The target is a pyridoxamine 5'-phosphate oxidase-like protein from Actinomycetes.

Target sequence: MISLDTLALQRTVLLETRKRDGSWVATPVSIVADAGRAYFRSYDAAGKAKRLRNFPQVRVAPCTMRGRPTGPAVAGSARLLSDEEAAPVRRMLAAKHPVLHGRLVPALHRRKGWTTLHYELTLEPS

Starting minibinder sequence: NEEEEEELEQILEEINEVSYFLIYAIYALIKLKKEIEDSDDDDDDVEDEEDEYEELEELMIAALFFLIVEFKELAQ

This is the structural model for those sequences.
């Protein structure tokens, strides 16, 4: 069973969010960890953001450089962060991914009028 | 010299970051596109998946443009 610390060593992991029919959609997310807690981001118009409003349950899988799962998905939940909680997470993402999360995502979200959302990821105990 | 070596390492690290993202994005887009094609067009979840596809596609284009600029700088 993979842990949060091990998952956070990866730049990107596969996050599965649940559709209304009970099936899962896997999308890549950047993951950061601090003090035993893990976080990822999305945006207000994203499909995953809509799914998480309906169903906070998630699954997370480690993956190869090509994005293929290398182990079973681990169940967990995602909690939307307040603006205050989000500020340090935004900085951690930008530090881990200076180009992607420091420059490209903010520029795209500003151009599209999207609000960046941040979540805390909690994994179920093994 | 040390300054030039550090600048090169920074550029290569940025290229590595963007390339790693592109690999993930390509496979994620292929998977999402297949799921959209297999779904009923009237399904609300199809519209949500199309929104997710848009961000990944736009970021992929921006990342490719970033790499073009970086490679041009290295050629100098």
């Amino acid at each position: 069973m993979i842990s949060l610390d091990t998952l956070a060593l990866q730049r990107t992991v596969l996050l599965e969010t649940r559709k209304r029919d009970g099936s899962w959609v896997a999308t890549p997310v950047s993951i950061v960890a601090d003090a035993g807690r893990a976080y990822f981001r999305s945006y207000d118009a994203a499909g995953k953001a809509k799914r998480l409003r309906n169903f906070p349950q998630v699954r997370v899988a480690p993956c190869t450089m090509r994005g293929r799962p290398t182990g079973p998905a681990v169940a967990g939940s995602a909690r939307l962060l307040s603006d205050e909680e989000a500020a340090p997470v935004r900085r951690m993402l930008a530090a881990k991914h200076p180009v992607l999360h420091g420059r490209l995502v903010p520029a795209l979200h500003r151009r599209k009028g999207w609000t960046t959302l941040h979540y805390e990821l909690t994994l179920e105990p093994s | 010299n040390e300054e030039e070596e550090e600048e090169l390492e920074q550029i290569l690290e940025e290229i590595n970051e963007v390339s790693y993202f592109l690999i993930y994005a390509i496979y994620a887009l292929i998977k999402l596109k297949k799921e959209i094609e297999d779904s009923d067009d009237d399904d609300d979840d199809v519209e949500d998946e199309e929104d997710e596809y848009e961000e990944l596609e736009e970021l992929m284009i921006a990342a490719l443009f970033f790499l073009i600029v970086e490679f041009k700088e290295l050629a100098q």

All structures and binding outcomes here are computed estimates rather than measurements.

Q: Do Y24T and D48N give the target a stronger partner than the starting binder?

A: Yes, a stronger partner is predicted. On the binder's first helix, T24 gives up the tyrosine's hydrogen bonds to the target backbone at T12 and T64, but forms one at M65 and stays against target P28. On the second helix, D48N removes a salt bridge to target K50. The contacts do not show which mutation helps. Both enter the parent sequence, on which the next design is built.

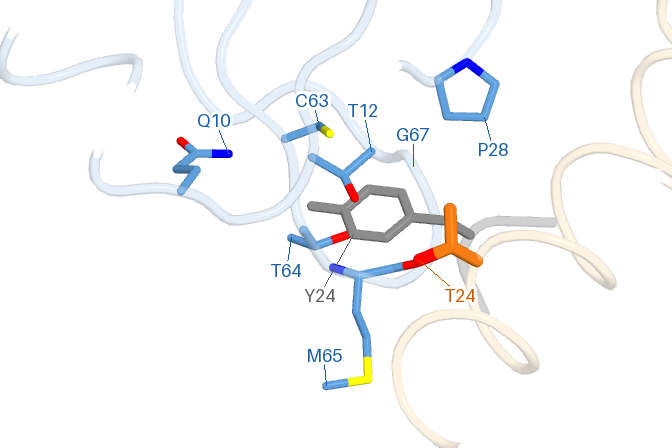
Y24T beside target T12, P28 and M65, with the old side chain gray, the new one orange and target residues blue. These views use one predicted model apiece and draw its polar contacts as dashes; the text counts only contacts that most of the models share.

Q: After F21E and S39V, does the binder attach better than before?

A: No, it is predicted to attach far less well. Binder position 21 still meets target L100, but now sets a carboxylate against that hydrophobic side chain, which is probably costly. Loop position 39 makes no lasting target contact in either form. The parent sequence stands.

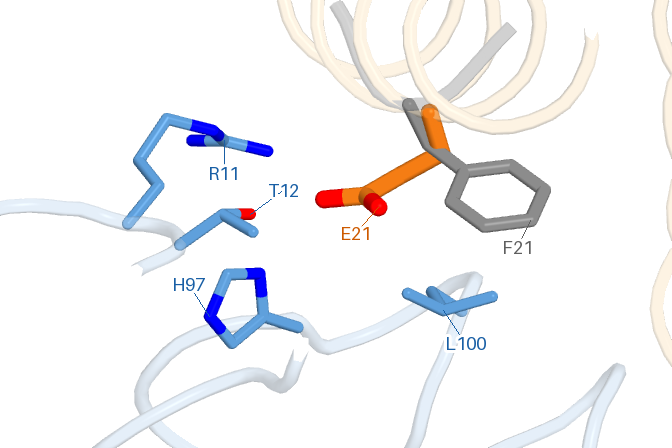
F21E with target R11, H97 and L100.

Q: Should the combination of E54Y and L59I be avoided?

A: Yes, predicted binding drops. Binder Y54 loses the glutamate's salt bridge to target K112 and its contact with W114. Binder I59 keeps target V105 and L108 but misses L100 and L104, suggesting that leucine's shape fills this hydrophobic patch better. Either loss could matter, and neither mutation is kept.

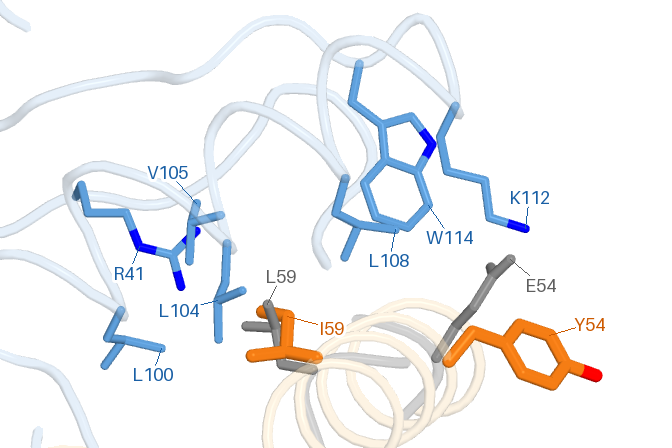
L59I and E54Y with target L104, V105, L108, K112 and W114.

Q: Is the design with Y27F, D43S, E49L and E52D predicted to strengthen or weaken binding?

A: It is predicted to strengthen it. Binder F27 still rests on target R66, and S43 has no stable target contact. L49 loses a salt bridge to target K19 but offers V25 a nonpolar neighbour, while binder E35 now pairs with K19. The shorter D52 retains hydrogen bonds to the backbone of target G47 and K48 and the salt bridge to R51, though not the one to K48. Elsewhere, binder E55 loses its bridge to target R41. All four mutations join the parent sequence, their separate effects unknown.

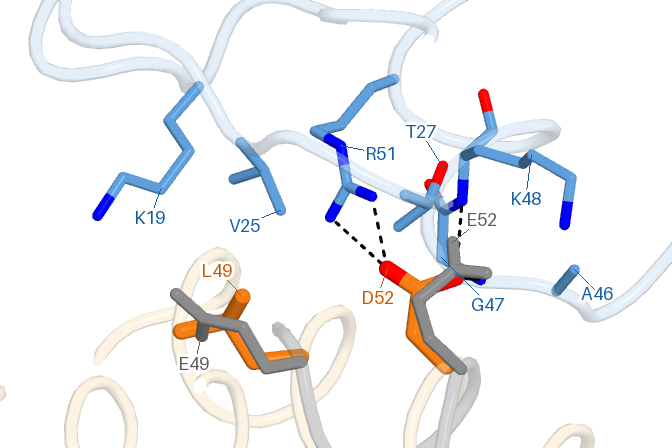
E52D and E49L with target K19, V25, G47, K48 and R51.

Q: Is binding worse or better with D44Q and E55Y?

A: Neither; predicted binding is about unchanged. The binder gives up salt bridges from D44 to target R20 and from E55 to target K48. Y55 stays on target Y43 and W114, reaches L108 and hydrogen-bonds to H109, which may compensate. The parent sequence is retained.

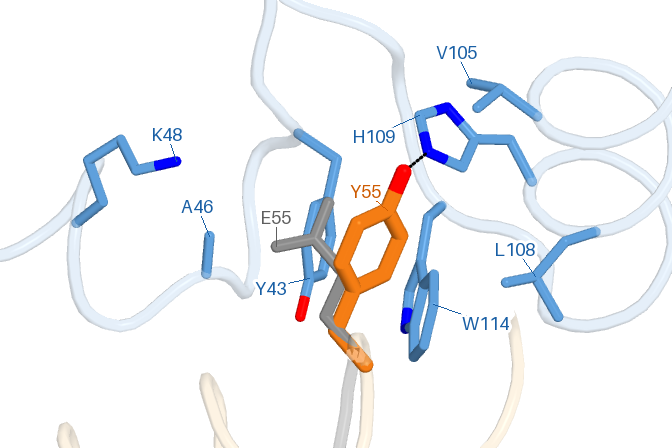
E55Y among target Y43, L108, H109 and W114.

Q: After N16S and I23V, does binding go down?

A: No, it is predicted to stay level. Binder position 16 hydrogen-bonds to target R11 through its backbone, which serine also supplies, and the smaller V23 still reaches target M65. Neither first-helix mutation is carried forward.

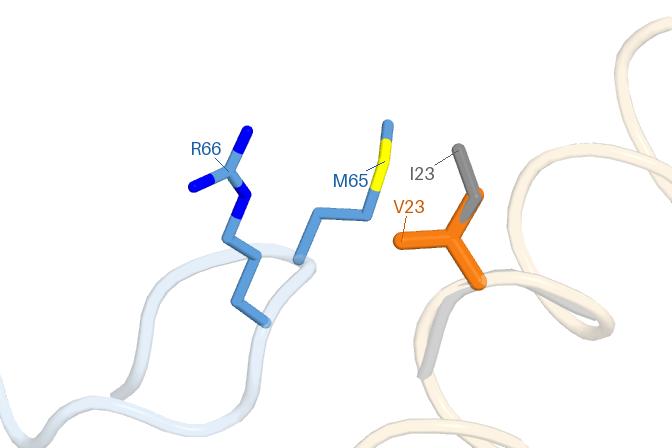
I23V beside target M65 and R66.

Q: Do L49F and F66E make a stronger partner than the parent sequence?

A: No, a far weaker one is predicted, with no reliable placement on the target. In the parent sequence, binder L49 lies against target V25 and F66 against V99. Extra bulk at the former site or charge at the latter may be responsible, but the new contacts are unknown. Both mutations are dropped.

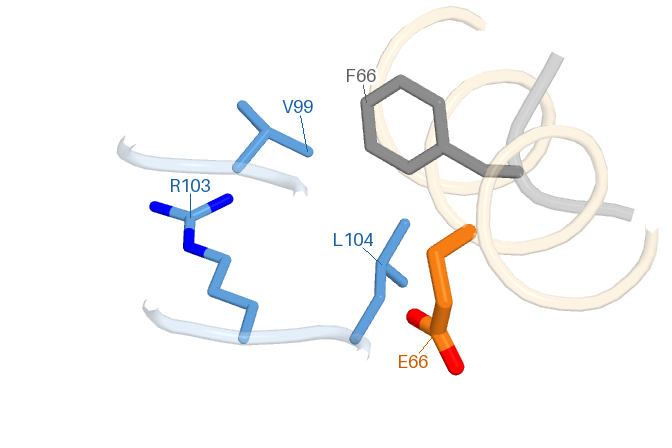
F66E with target V99, R103 and L104.

Q: With Y20F, L32P, D51Y and E55Y, does the binder attach better?

A: No, predicted attachment is far poorer, and the bound arrangement is uncertain. Proline at 32 probably disrupts the binder's first helix, while the new tyrosines remove acids that pair with target K50 and K48. Y20F takes a hydroxyl from the ring beside target R11 and M65. No single cause is isolated, and the parent sequence stays.

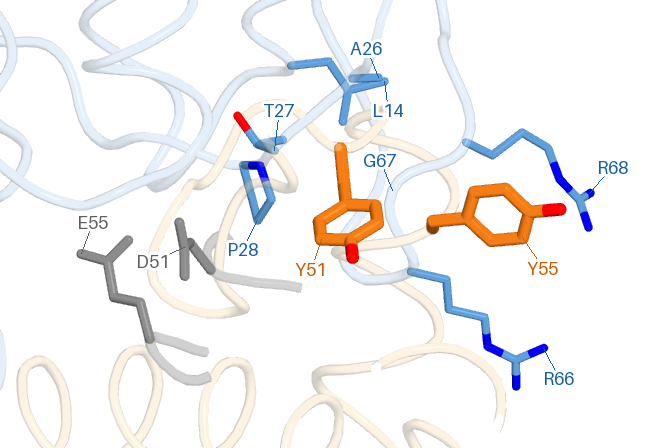
E55Y and D51Y, overlaid on the parent's pose, with target T27, P28 and R66.

Q: Should K31R with D51S be avoided?

A: No, the pair boosts predicted binding. Binder R31 hydrogen-bonds to the target backbone at R66 instead of G67, and lies against G67. S51 loses a salt bridge to target K50 but still touches A46 and bonds to Y43 through its own backbone, so charge seems dispensable here. Binder E55 also regains target R41, and binder A62 meets L104. The gain belongs to the pair, and both enter the parent sequence.

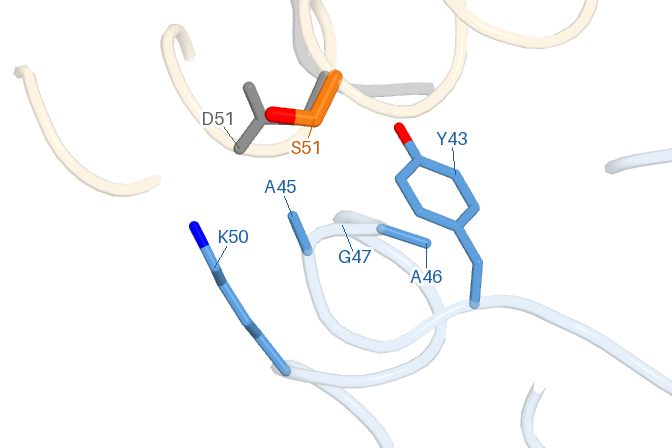
D51S with target Y43, A46 and K50.

Q: Are Y20H and E55Y predicted to strengthen or weaken binding?

A: They are predicted to weaken it. Binder H20 keeps target R11 and M65, whereas Y55 gains L108 but forfeits the salt bridge to R41. That bridge is absent from the earlier parent sequence in which E55Y with D44Q is neutral, which may explain the difference. Neither mutation is adopted.

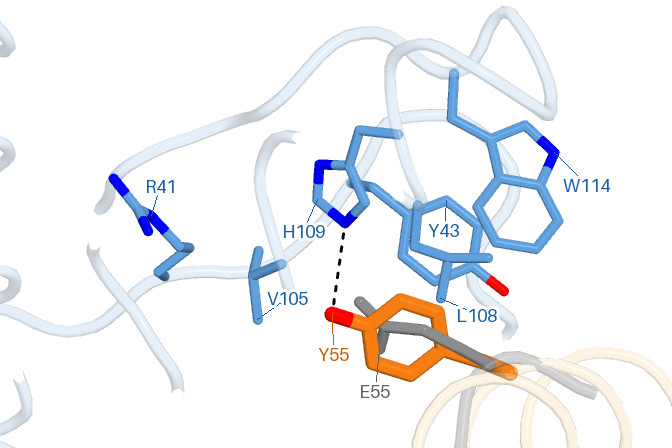
E55Y with target R41, Y43, H109 and W114.

Q: Is binding worse or better with D44Q and A62L?

A: Neither; the prediction is much the same. Binder position 44 only grazes target R20 with either side chain, and position 62 exchanges target L104 for L108, plausibly an even hydrophobic trade. Binder E55 loses its R41 bridge here too, so that loss is not always decisive. The parent sequence is unchanged.

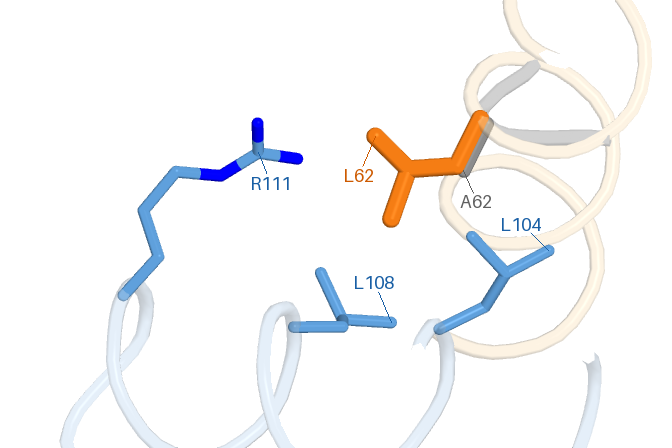
A62L beside target L104, L108 and R111.

Q: After A28E, L49K, D52S and E55P, does binding go down?

A: Yes, predicted binding falls steeply, and no dependable complex emerges. The mutations put charges where the binder meets nonpolar target P28 and V25, remove the acids facing target R51 and R41, and place proline within the second helix. Any of these could contribute, and all are discarded.

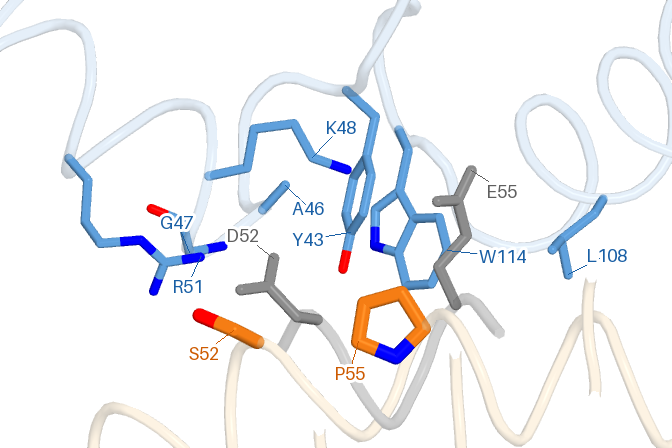
E55P and D52S, overlaid on the parent's pose, with target Y43, G47, R51 and W114.

Q: Do E14Q and I30K give the target a stronger partner?

A: No, an equivalent one is predicted. Binder Q14 sits against target V99 as the similarly shaped glutamate does, suggesting that this contact needs no charge. Position 30 has no consistent target contact before or after. The parent sequence remains.

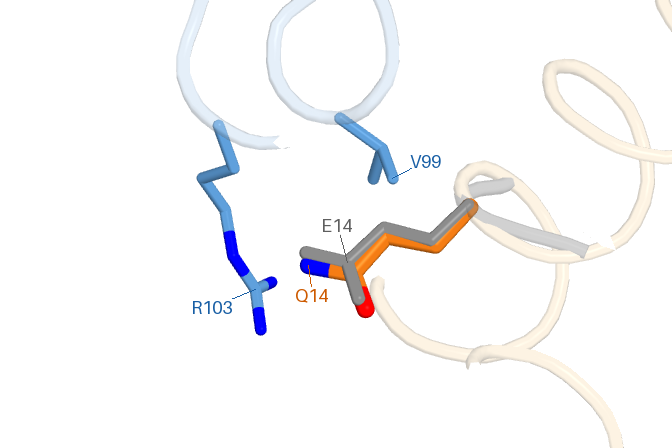
E14Q with target V99 and R103.

Q: After N16E and Y20H, does the binder attach better?

A: No, it is expected to attach about as before. Binder E16 replaces hydrogen bonds to target R11 with a salt bridge, and H20 preserves the ring contacts with target R11 and M65. This points toward E55Y as the liability in the Y20H and E55Y design, although N16E could be masking a cost. Neither mutation is kept.

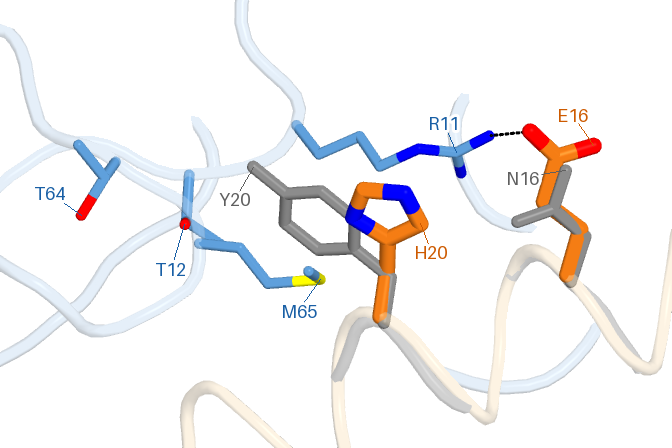
Y20H and N16E with target R11 and M65.

Q: Should A25G with E55Y be avoided?

A: Yes, modelled binding drops. Binder Y55 again gives up target R41, and neighbouring E54 loses its salt bridge to target K112. Position 25 makes no regular target contact, but glycine may loosen the first helix, so the blame could be shared. The parent sequence stands.

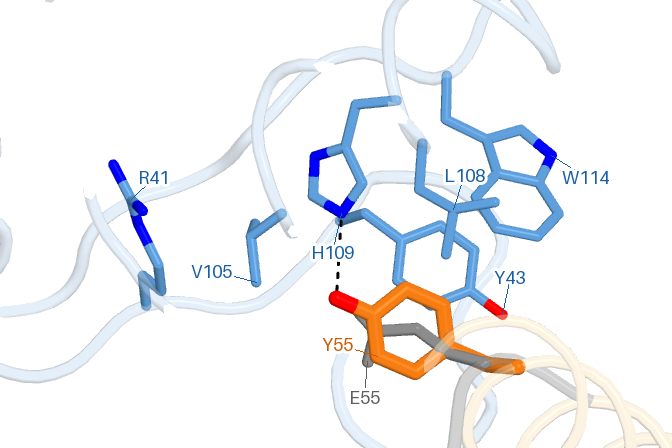
E55Y with target R41, L108, H109 and W114.

Q: Is the design with E17M and D45P predicted to strengthen or weaken binding?

A: It is predicted to weaken it. Binder E17 hydrogen-bonds to the backbone of target V99 and L100; methionine touches R11 and H97 but lacks the carboxylate for those bonds. D45P removes a likely repulsion from target D21, yet loses contact with K19 and may strain the second helix. Both mutations are left behind.

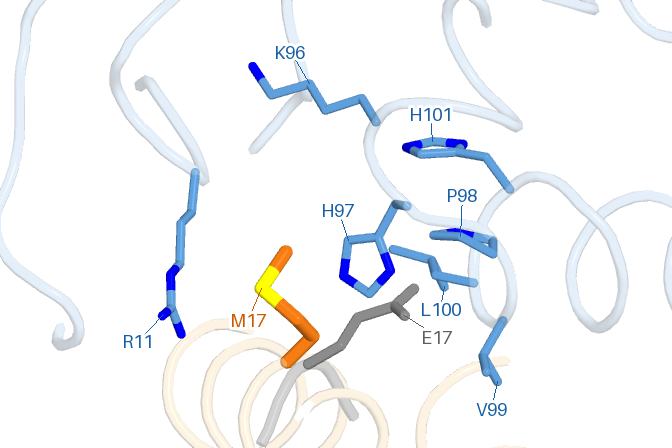
E17M with target R11, H97, V99 and L100.

Q: Is binding worse or better with E54I and A63K?

A: Far worse, by prediction. Binder I54 keeps target W114 but cannot form the salt bridge to K112, and K63 brings a charge close to hydrophobic target L100. The binder also shifts, separating its E14 from target V99 and its E17 from H97. Either mutation might drive this, and neither is retained.

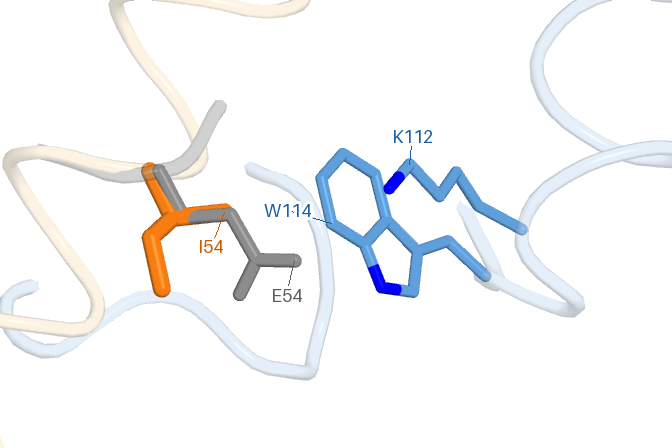
E54I beside target K112 and W114.

Q: After F21Y, E35R, S51K and E55R, does binding go down?

A: Yes, computed binding goes down sharply, leaving no trustworthy bound position. Arginines replace the binder acids paired with target K19 and R41, and K51 adds positive charge near target K50, so repulsion is plausible. F21Y also adds a hydroxyl near target L100. The effects cannot be separated, and the parent sequence is kept.

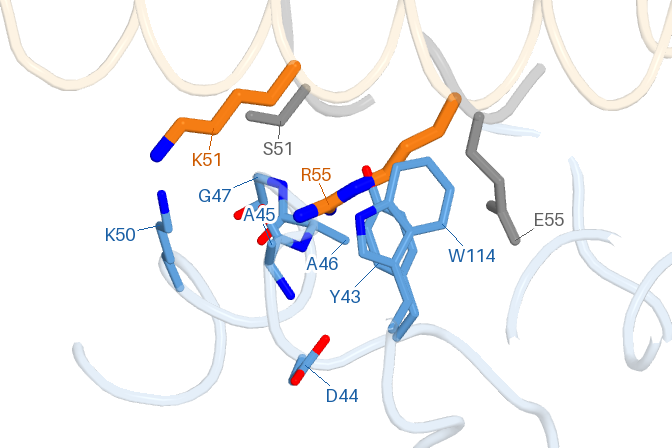
E55R and S51K, overlaid on the parent's pose, with target Y43, K50 and W114.

The best design carries Y24T, Y27F, K31R, D43S, D48N, E49L, D51S and E52D. It is predicted to bind far better than the start, with a confidently modelled interface.

Final sequence: NEEEEEELEQILEEINEVSYFLITAIFALIRLKKEIEDSDDDSDDVENLESDYEELEELMIAALFFLIVEFKELAQ

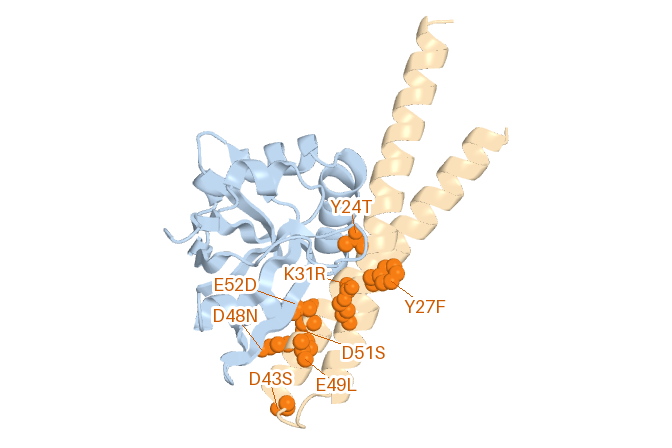
The whole final complex, with the target pale blue, the binder pale orange and side chains that differ from the start as orange spheres.

The predictions favor a binder that covers the target's hydrophobic stretch from V99 to L108 with nonpolar side chains, here V18, F21, L59, A62 and F66, while binder E17 hydrogen-bonds to its backbone. Small binder residues T24 and A28 suit target P28, and L49 suits target V25. Rings at binder positions 20 and 27, together with R31, engage the target loop from M65 to G67.

They also favor acids in particular places: binder E35, D52, E54, E55 and E58 face target K19, R51, K112, R41 and R111, respectively. Positions 48, 49 and 51 all lose their acids in improved designs, so not every salt bridge appears necessary.

Because the mutations come in groups, these preferences are inferences. The predictions argue against new charges beside the target's hydrophobic residues, positive side chains facing its lysines and arginines, hydrophobic replacements for binder E17 or E54, and proline or glycine within the binder's helices.